A tyrosine flanked by leucines and a methionine stands out on the helical surface of this target, a CZB domain-containing protein from Pseudomonadota.

Target sequence: MSQLTELSQNLEQSITGASLLSNAELANLEELSLKLEVYKVLMGLSNLTAEQLPDYTECRLGQWYYAGEGKASFSKSSGYREMEKPHQAVHDNARNAVARFHNGDYDGALSALAAMEQANITVIKGMSHFLKL

Starting 87-residue minibinder: SLSKSERRYRRLQVKNVKMLAKAFEEMLKNNPKFSPKRIKLAIPIFKEMLKILKKQEDEEDEEELEEIEEDIERAERRYRRLKRRAR

Computed backbone of the complex, before any changes:
Amino acid sequence: MSQLTELSQNLEQSITGASLLSNAELANLEELSLKLEVYKVLMGLSNLTAEQLPDYTECRLGQWYYAGEGKASFSKSSGYREMEKPHQAVHDNARNAVARFHNGDYDGALSALAAMEQANITVIKGMSHFLKL
Amino acid sequence: SLSKSERRYRRLQVKNVKMLAKAFEEMLKNNPKFSPKRIKLAIPIFKEMLKILKKQEDEEDEEELEEIEEDIERAERRYRRLKRRAR
């Protein structure tokens, strides 16, 4: 009896730990996918509109942050609190780049793209640092 | 220097740029009549992506960055060729 119970608890802890790391990595990868969609639109490979791109609360990183494992496990870390603004900036500039492109403001689209990339660097560095990735 | 996670993320960024360049070239081959406008808009976008990757350059990516630069140069030469034919 205790051997099966102990094995089950060890497996649960291993899966939970791997799941937490995997959720953070998946959140980062979705931000990368968001950037890819922006580039595809600006290159004429996609017709997505700014309204079809998720805002910072609708994405996997937002769900992790406000309602998921990020909030539950890391909400007292200063690194966690510092991620909110740069994460919002990624999505705001992504949507802005696409919106300006569709309006014919190509210089504005490129400026928003650069701001999106700078904010993305901050998010990825911060996530890596306080999660020790 | 970059952590393991940051290096993985960067490598995926490089792969995305290469995939975009290939997809863009395939689109131009299939739609030659609008190519000059598309190439003109795409060049500064690819240059911005390369600028970001070079800012965080890692020796591990050196060969792949050279491939991206060659792809941009090829696209610029194609733009000039297509612009001349449009006259």

That tyrosine, Y39, lay against both of the binder's first two helices. All structures and outcomes here were predicted computationally, and none was tested experimentally. Each mutant was built from, and compared with, the best design so far, and all mutations were in the binder.

## Mutant 1: K4A/E48I

K4 grazed target L133, and E48 lay against target L113 and A114. The pair likely favored complex formation and was kept. A4 made no steady contact, while I48 retained both neighbors, whose nonpolar side chains plausibly suited isoleucine better than a charged glutamate.

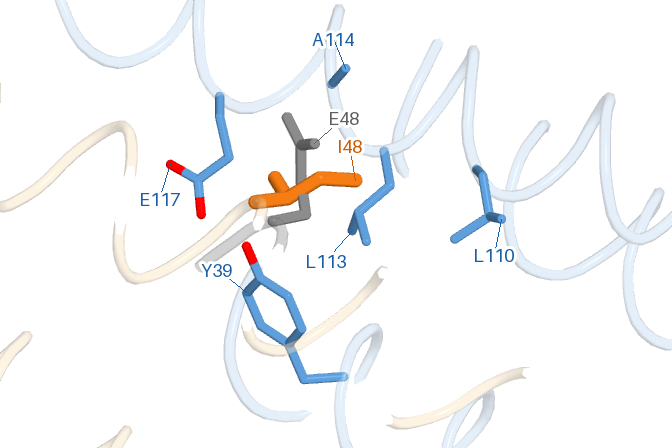
E48I near target L113 and A114, with the old side chain gray, the new one orange and target residues blue. Each close-up shows one of several predicted models, with close polar atoms joined by dashes; some don't hold up in repeat predictions, and the text doesn't count them.

## Mutant 2: S3I/L20Q/A23L/M49A

S3 hydrogen-bonded to target S128, L20 touched target L36, Y39 and M43, A23 brushed target L45, and M49 met target Y39. There was reason to expect much weaker binding. No reliable placement emerged, possibly because L20Q and M49A both withdrew hydrophobic surface from the tyrosine.

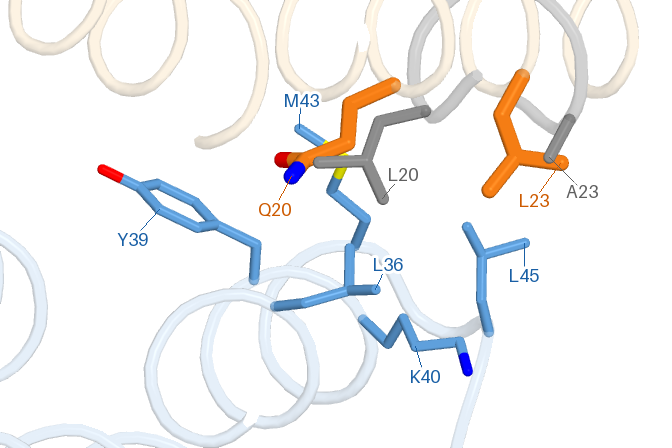
L20Q/A23L laid onto the earlier pose, near target Y39, M43 and L45.

## Mutant 3: E6D/I45V

E6 rested on target S128, and I45 on target Y39, L42, M43 and L113. The predicted effect was affinity-reducing. D6 hydrogen-bonded to the serine and V45 kept all four neighbors, so the contacts offered little explanation.

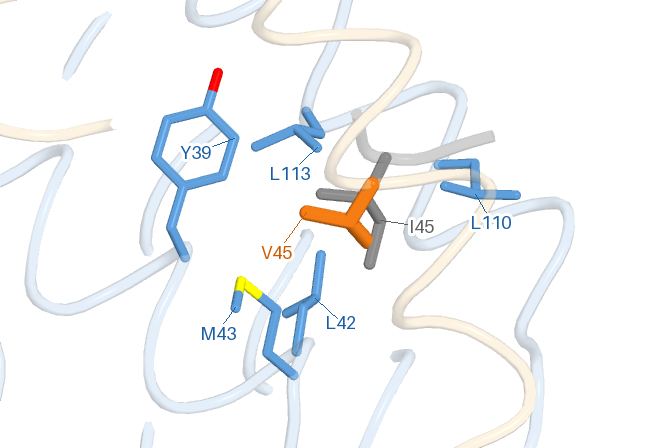
I45V among target Y39, L42, M43 and L113.

## Mutant 4: N16F/F46Y

N16 contacted target L36, and F46 target M43. These mutations likely disfavored complex formation. F16 added target Y39, but Y46 hardly reached the methionine, and binder M19 and L20 lost contacts. The added bulk may have disturbed neighboring packing.

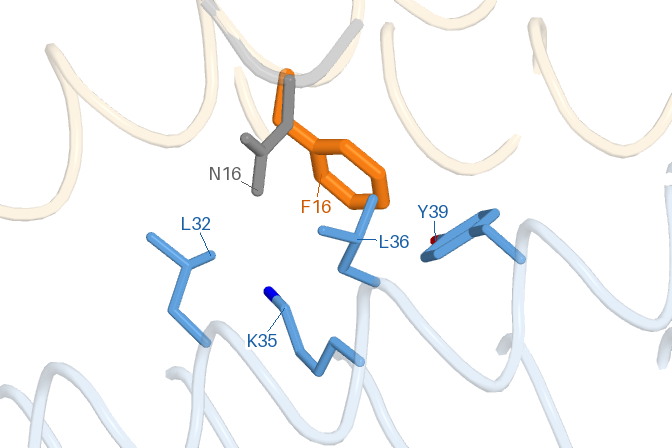
N16F beside target L36 and Y39.

## Mutant 5: M27F/I52Y

M27 touched target L45, and I52 target E117 and I121. Binding was expected to be about as strong as before, and neither mutation was kept. F27 still met the leucine, while Y52 lay on target A114, E117 and Q118. These peripheral sites apparently had room for rings.

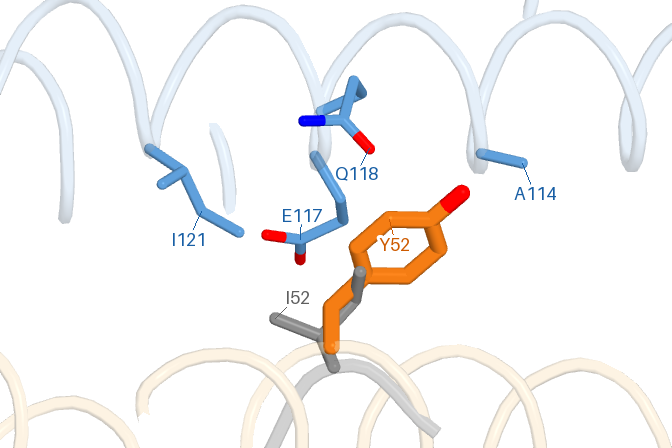
I52Y near target A114, E117, Q118 and I121.

## Mutant 6: M49I/K55E

M49 leaned on target Y39, and K55 hydrogen-bonded to target Q118. The pair was predicted to enhance affinity and was carried forward. I49 stayed on the tyrosine, E55 only skimmed the glutamine, and binder Q13 switched its hydrogen bond from target K35 to Y39. The less flexible isoleucine may have helped organize this central patch.

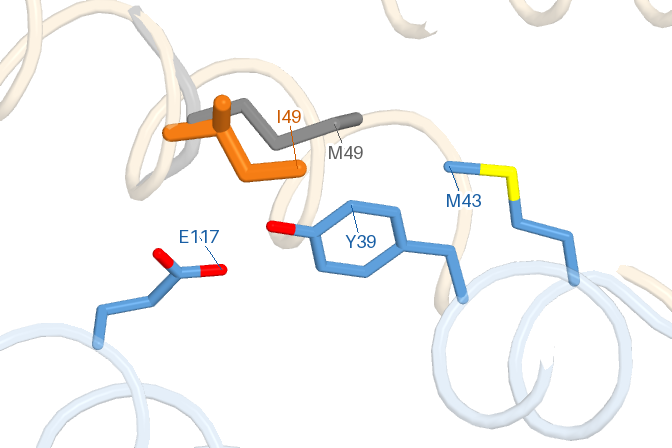
M49I beside target Y39, M43 and E117.

## Mutant 7: S5L/Y9L/L12Q/I45A

S5 brushed target E25 and S128. Y9 touched target N28, L32 and I124 and hydrogen-bonded to target N120. L12 met target L32, and I45 target L42, M43 and L113.

Together the mutations likely favored complex formation, and all were retained. L5 settled on target E25, L9 on target N28, L29 and I124, and Q12 on target L29 and L32. A45 made only light contact, and binder R38 gained a hydrogen bond to the backbone of target G44. Recruiting the nonpolar target L29 may have helped, though no mutation could be credited alone.

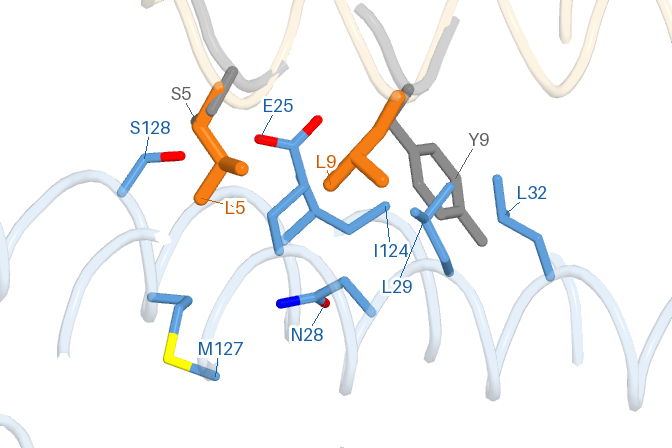
Y9L/S5L near target E25, N28, L29 and I124.

## Mutant 8: I39V/A45V

Binder I39 grazed target M43 and G44, and A45 grazed target M43, L110 and L113. There was reason to expect little change in binding, and the mutant was set aside. V39 remained marginal, while V45 packed against target L42, M43 and L113. Filling this space more fully seemed to add little.

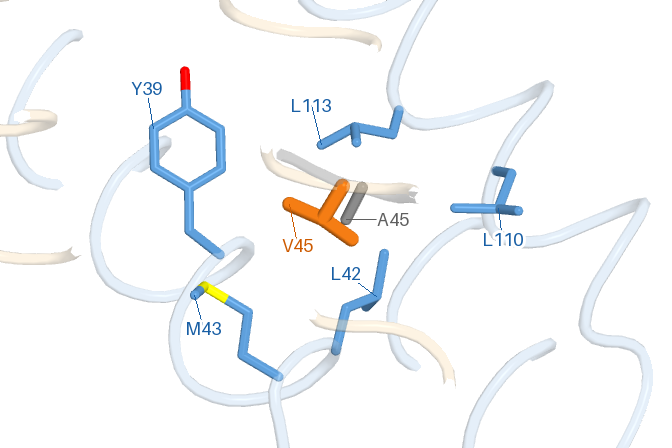
A45V among target L42, M43 and L113.

## Mutant 9: Q12M/E55D

Q12 lay on target L29 and L32, and E55 just reached target Q118. The prediction was reduced affinity. M12 kept both leucines, but D55 had no steady contact. Binder Q13 and R38 lost their hydrogen bonds to the target, which may have outweighed any hydrophobic gain.

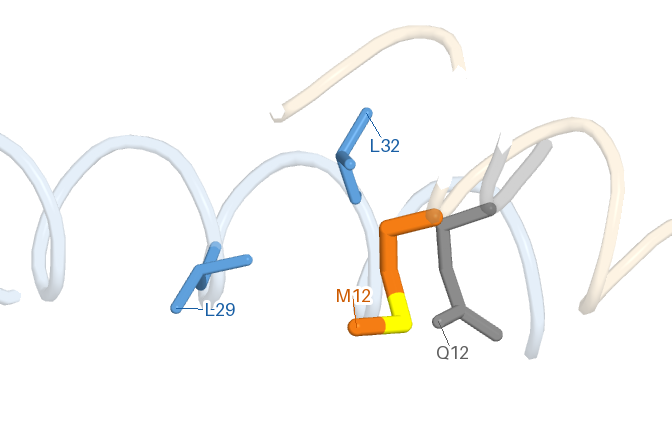
Q12M against target L29 and L32.

## Mutant 10: L20K/P44R

L20 touched target Y39 and M43, and P44 target L110. The pair likely disfavored complex formation strongly. R44 formed a salt bridge with target D107, and K20 met target L36 and Y39 but lost M43. Placing a charge in this hydrophobic patch was probably costly.

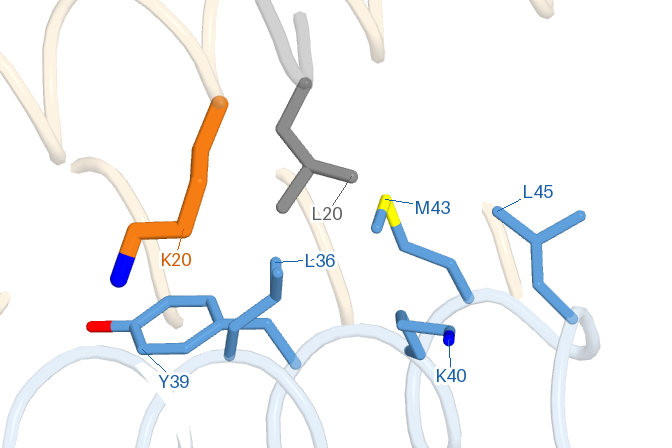
L20K near target L36, Y39 and M43.

## Mutant 11: R38F/A45W

R38 hydrogen-bonded to the backbone of target G44, and A45 sat lightly against target M43, L110 and L113. Far weaker binding was expected, and the binder could not be placed reliably. Phenylalanine cannot make that bond, and tryptophan may have overfilled a space that accepted alanine or valine.

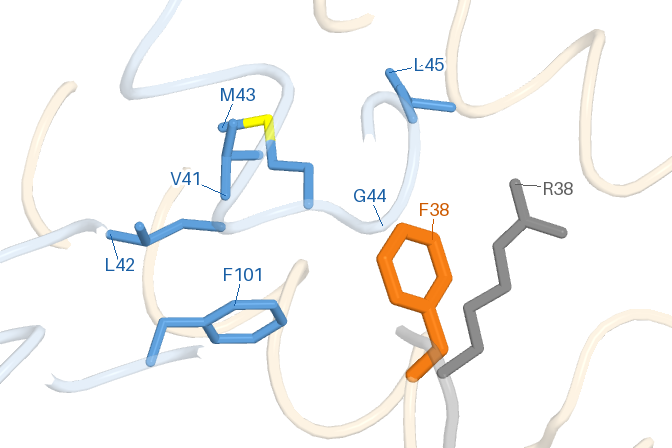
R38F laid onto the earlier pose, near target M43, G44 and L45.

## Mutant 12: E6R/Q13L

E6 lay along target I124, K125 and S128, and Q13 hydrogen-bonded to target Y39. The computed effect was sharply affinity-reducing, with no dependable binding geometry. Arginine may have been repelled by the target lysine, and leucine's side chain could not hydrogen-bond.

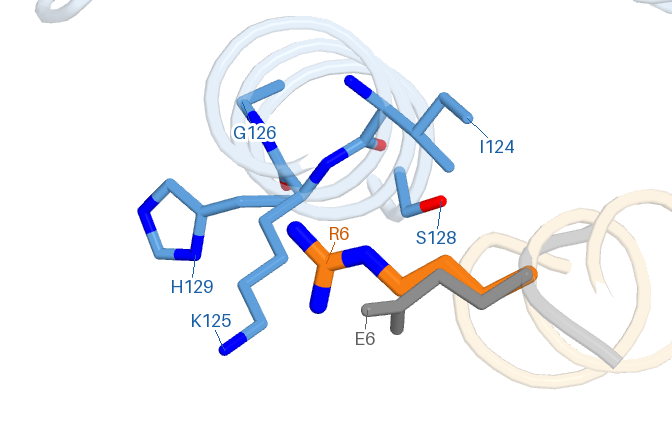
E6R laid onto the earlier pose, near target I124, K125 and S128.

## Mutant 13: L5Y/F46V

L5 contacted target E25, and F46 target M43. These mutations likely left complex formation about the same and were not adopted. Y5 added target S128 and L133 and a hydrogen bond to target N28, while V46 kept the methionine. Extra contacts at the rim apparently counted for little, or were offset by the smaller valine.

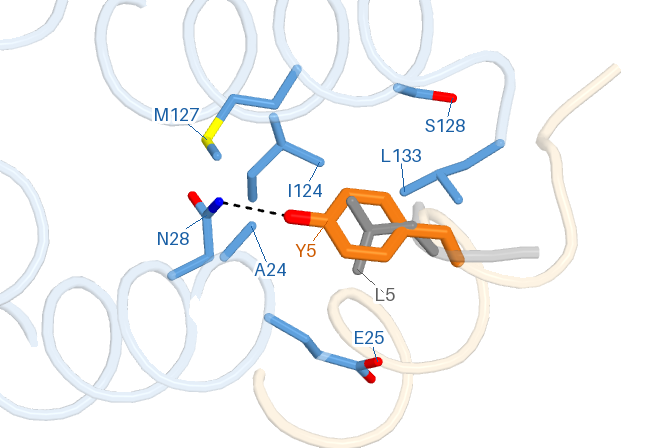
L5Y among target E25, N28, S128 and L133.

## Mutant 14: E6S/K40A/F46L/I49W

E6 touched target I124, K125 and S128, while binder K40, F46 and I49 met target Y106, M43 and Y39, respectively. There was reason to expect far weaker binding. The binder shifted, S6 and L46 made only faint contact, and A40 made no steady one. W49 remained on Y39, but its bulk may have helped break the hydrogen bond from binder Q13.

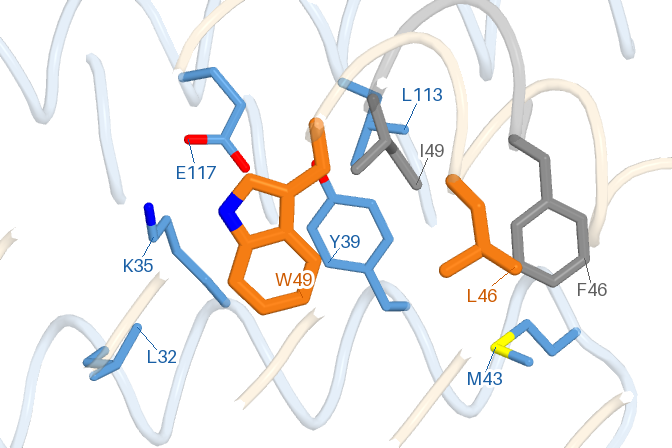
I49W/F46L near target Y39, M43 and L113.

## Mutant 15: F24M/R38W/A45S/I52A

F24 brushed target M43 and L45, R38 bonded to target G44, A45 grazed target M43, L110 and L113, and I52 touched target E117. The set was predicted to reduce affinity greatly. The binder docked differently, with W38 on target L42 and L110, S45 hydrogen-bonded to target K35 and E117, and M24 and A52 making little contact. Losing the arginine's bond may have helped unseat it.

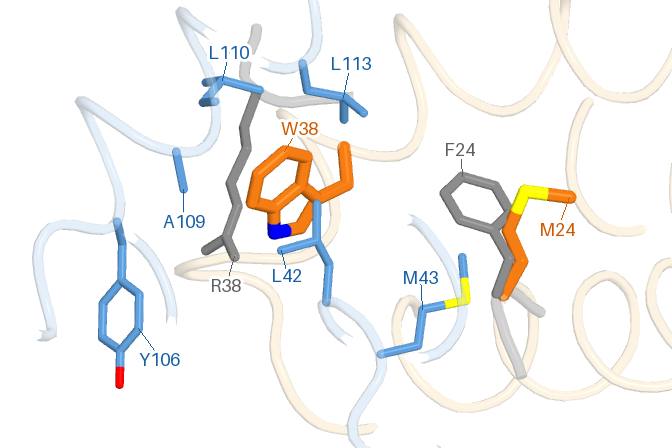
R38W/F24M near target L42, M43 and L110, with the old binder laid onto the new pose.

## Mutant 16: E6Q/K40L/A42N/I52F

E6 contacted target I124, K125 and S128, while binder K40, A42 and I52 met target Y106, M43 and E117, respectively. The combination likely disfavored complex formation heavily, and no credible arrangement was found. Since tyrosine had been tolerated at 52, the lost charge at 6 or the polar asparagine beside the methionine seemed likelier causes.

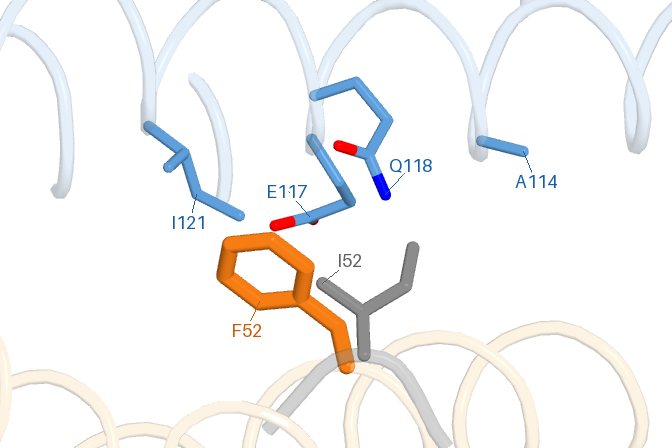
I52F laid onto the earlier pose, near target E117, Q118 and I121.

## Mutant 17: Q13L/F24L

Q13 hydrogen-bonded to target Y39, and F24 skimmed target M43 and L45. Binding was expected to be much weaker. L24 packed against the methionine, but L13 scarcely reached target L32 and K35. Both mutants carrying Q13L fared very poorly, suggesting that the polar side chain mattered.

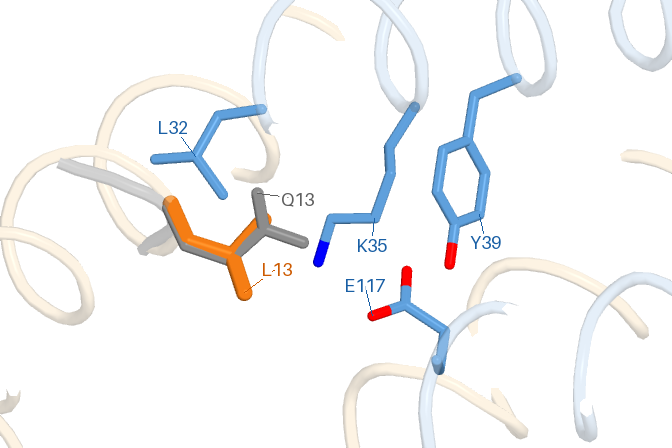
Q13L near target L32, K35 and Y39.

## Mutant 18: E6F/L41F

E6 lay against target I124, K125 and S128, and L41 against target F101, Y106 and L110. The predicted effect was affinity-reducing. F41 added target A109, but F6 kept only I124, and binder S3 and R38 lost their hydrogen bonds. The larger rings apparently did not repay those losses.

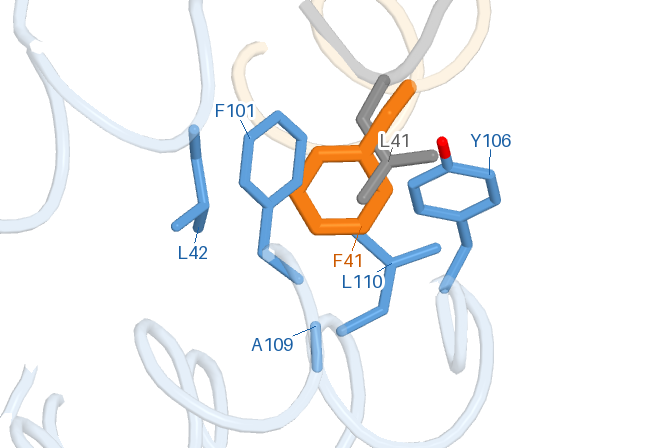
L41F among target F101, Y106, A109 and L110.

## The resulting design

Mutant 7 was the best overall, carrying K4A/S5L/Y9L/L12Q/I45A/E48I/M49I/K55E. It had a confidently modelled interface and was predicted to bind far better than the starting design.

Final sequence: SLSALERRLRRQQVKNVKMLAKAFEEMLKNNPKFSPKRIKLAIPAFKIILKILKEQEDEEDEEELEEIEEDIERAERRYRRLKRRAR

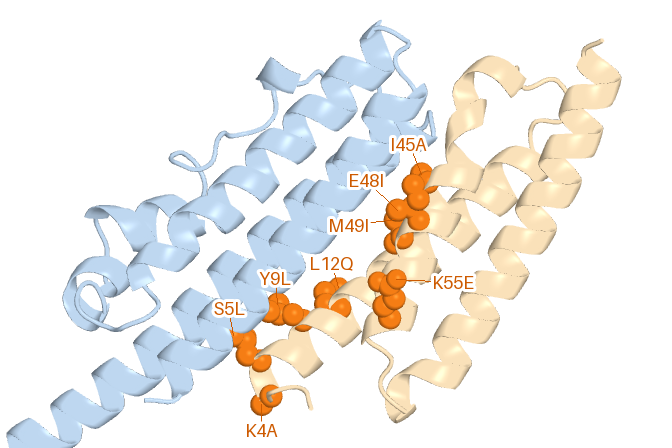
The final complex, with the target pale blue, the binder pale orange and side chains that differ from the start as orange spheres.

## What the target wants

Because mutations always came in groups, preferences at single positions remained inferences. The predictions favored hydrophobic binder residues along the site: L20 and I49 on target Y39, L20 and F46 on target M43, L41 and I48 on the patch around target L110, and L9 against target L29 and I124. Alanine or valine sufficed at binder position 45.

They also favored keeping three polar binder residues: Q13 for target Y39, R38 for the backbone of target G44, and E6 beside target K125. Every mutant that replaced one of these lost ground, including the one with the similarly charged aspartate at 6.

The predictions argued against polar or charged residues at binder position 20 and tryptophan at 45 or 49. Aromatic rings were tolerated at 5, 27 and, as tyrosine, 52, but brought no clear predicted gain in affinity.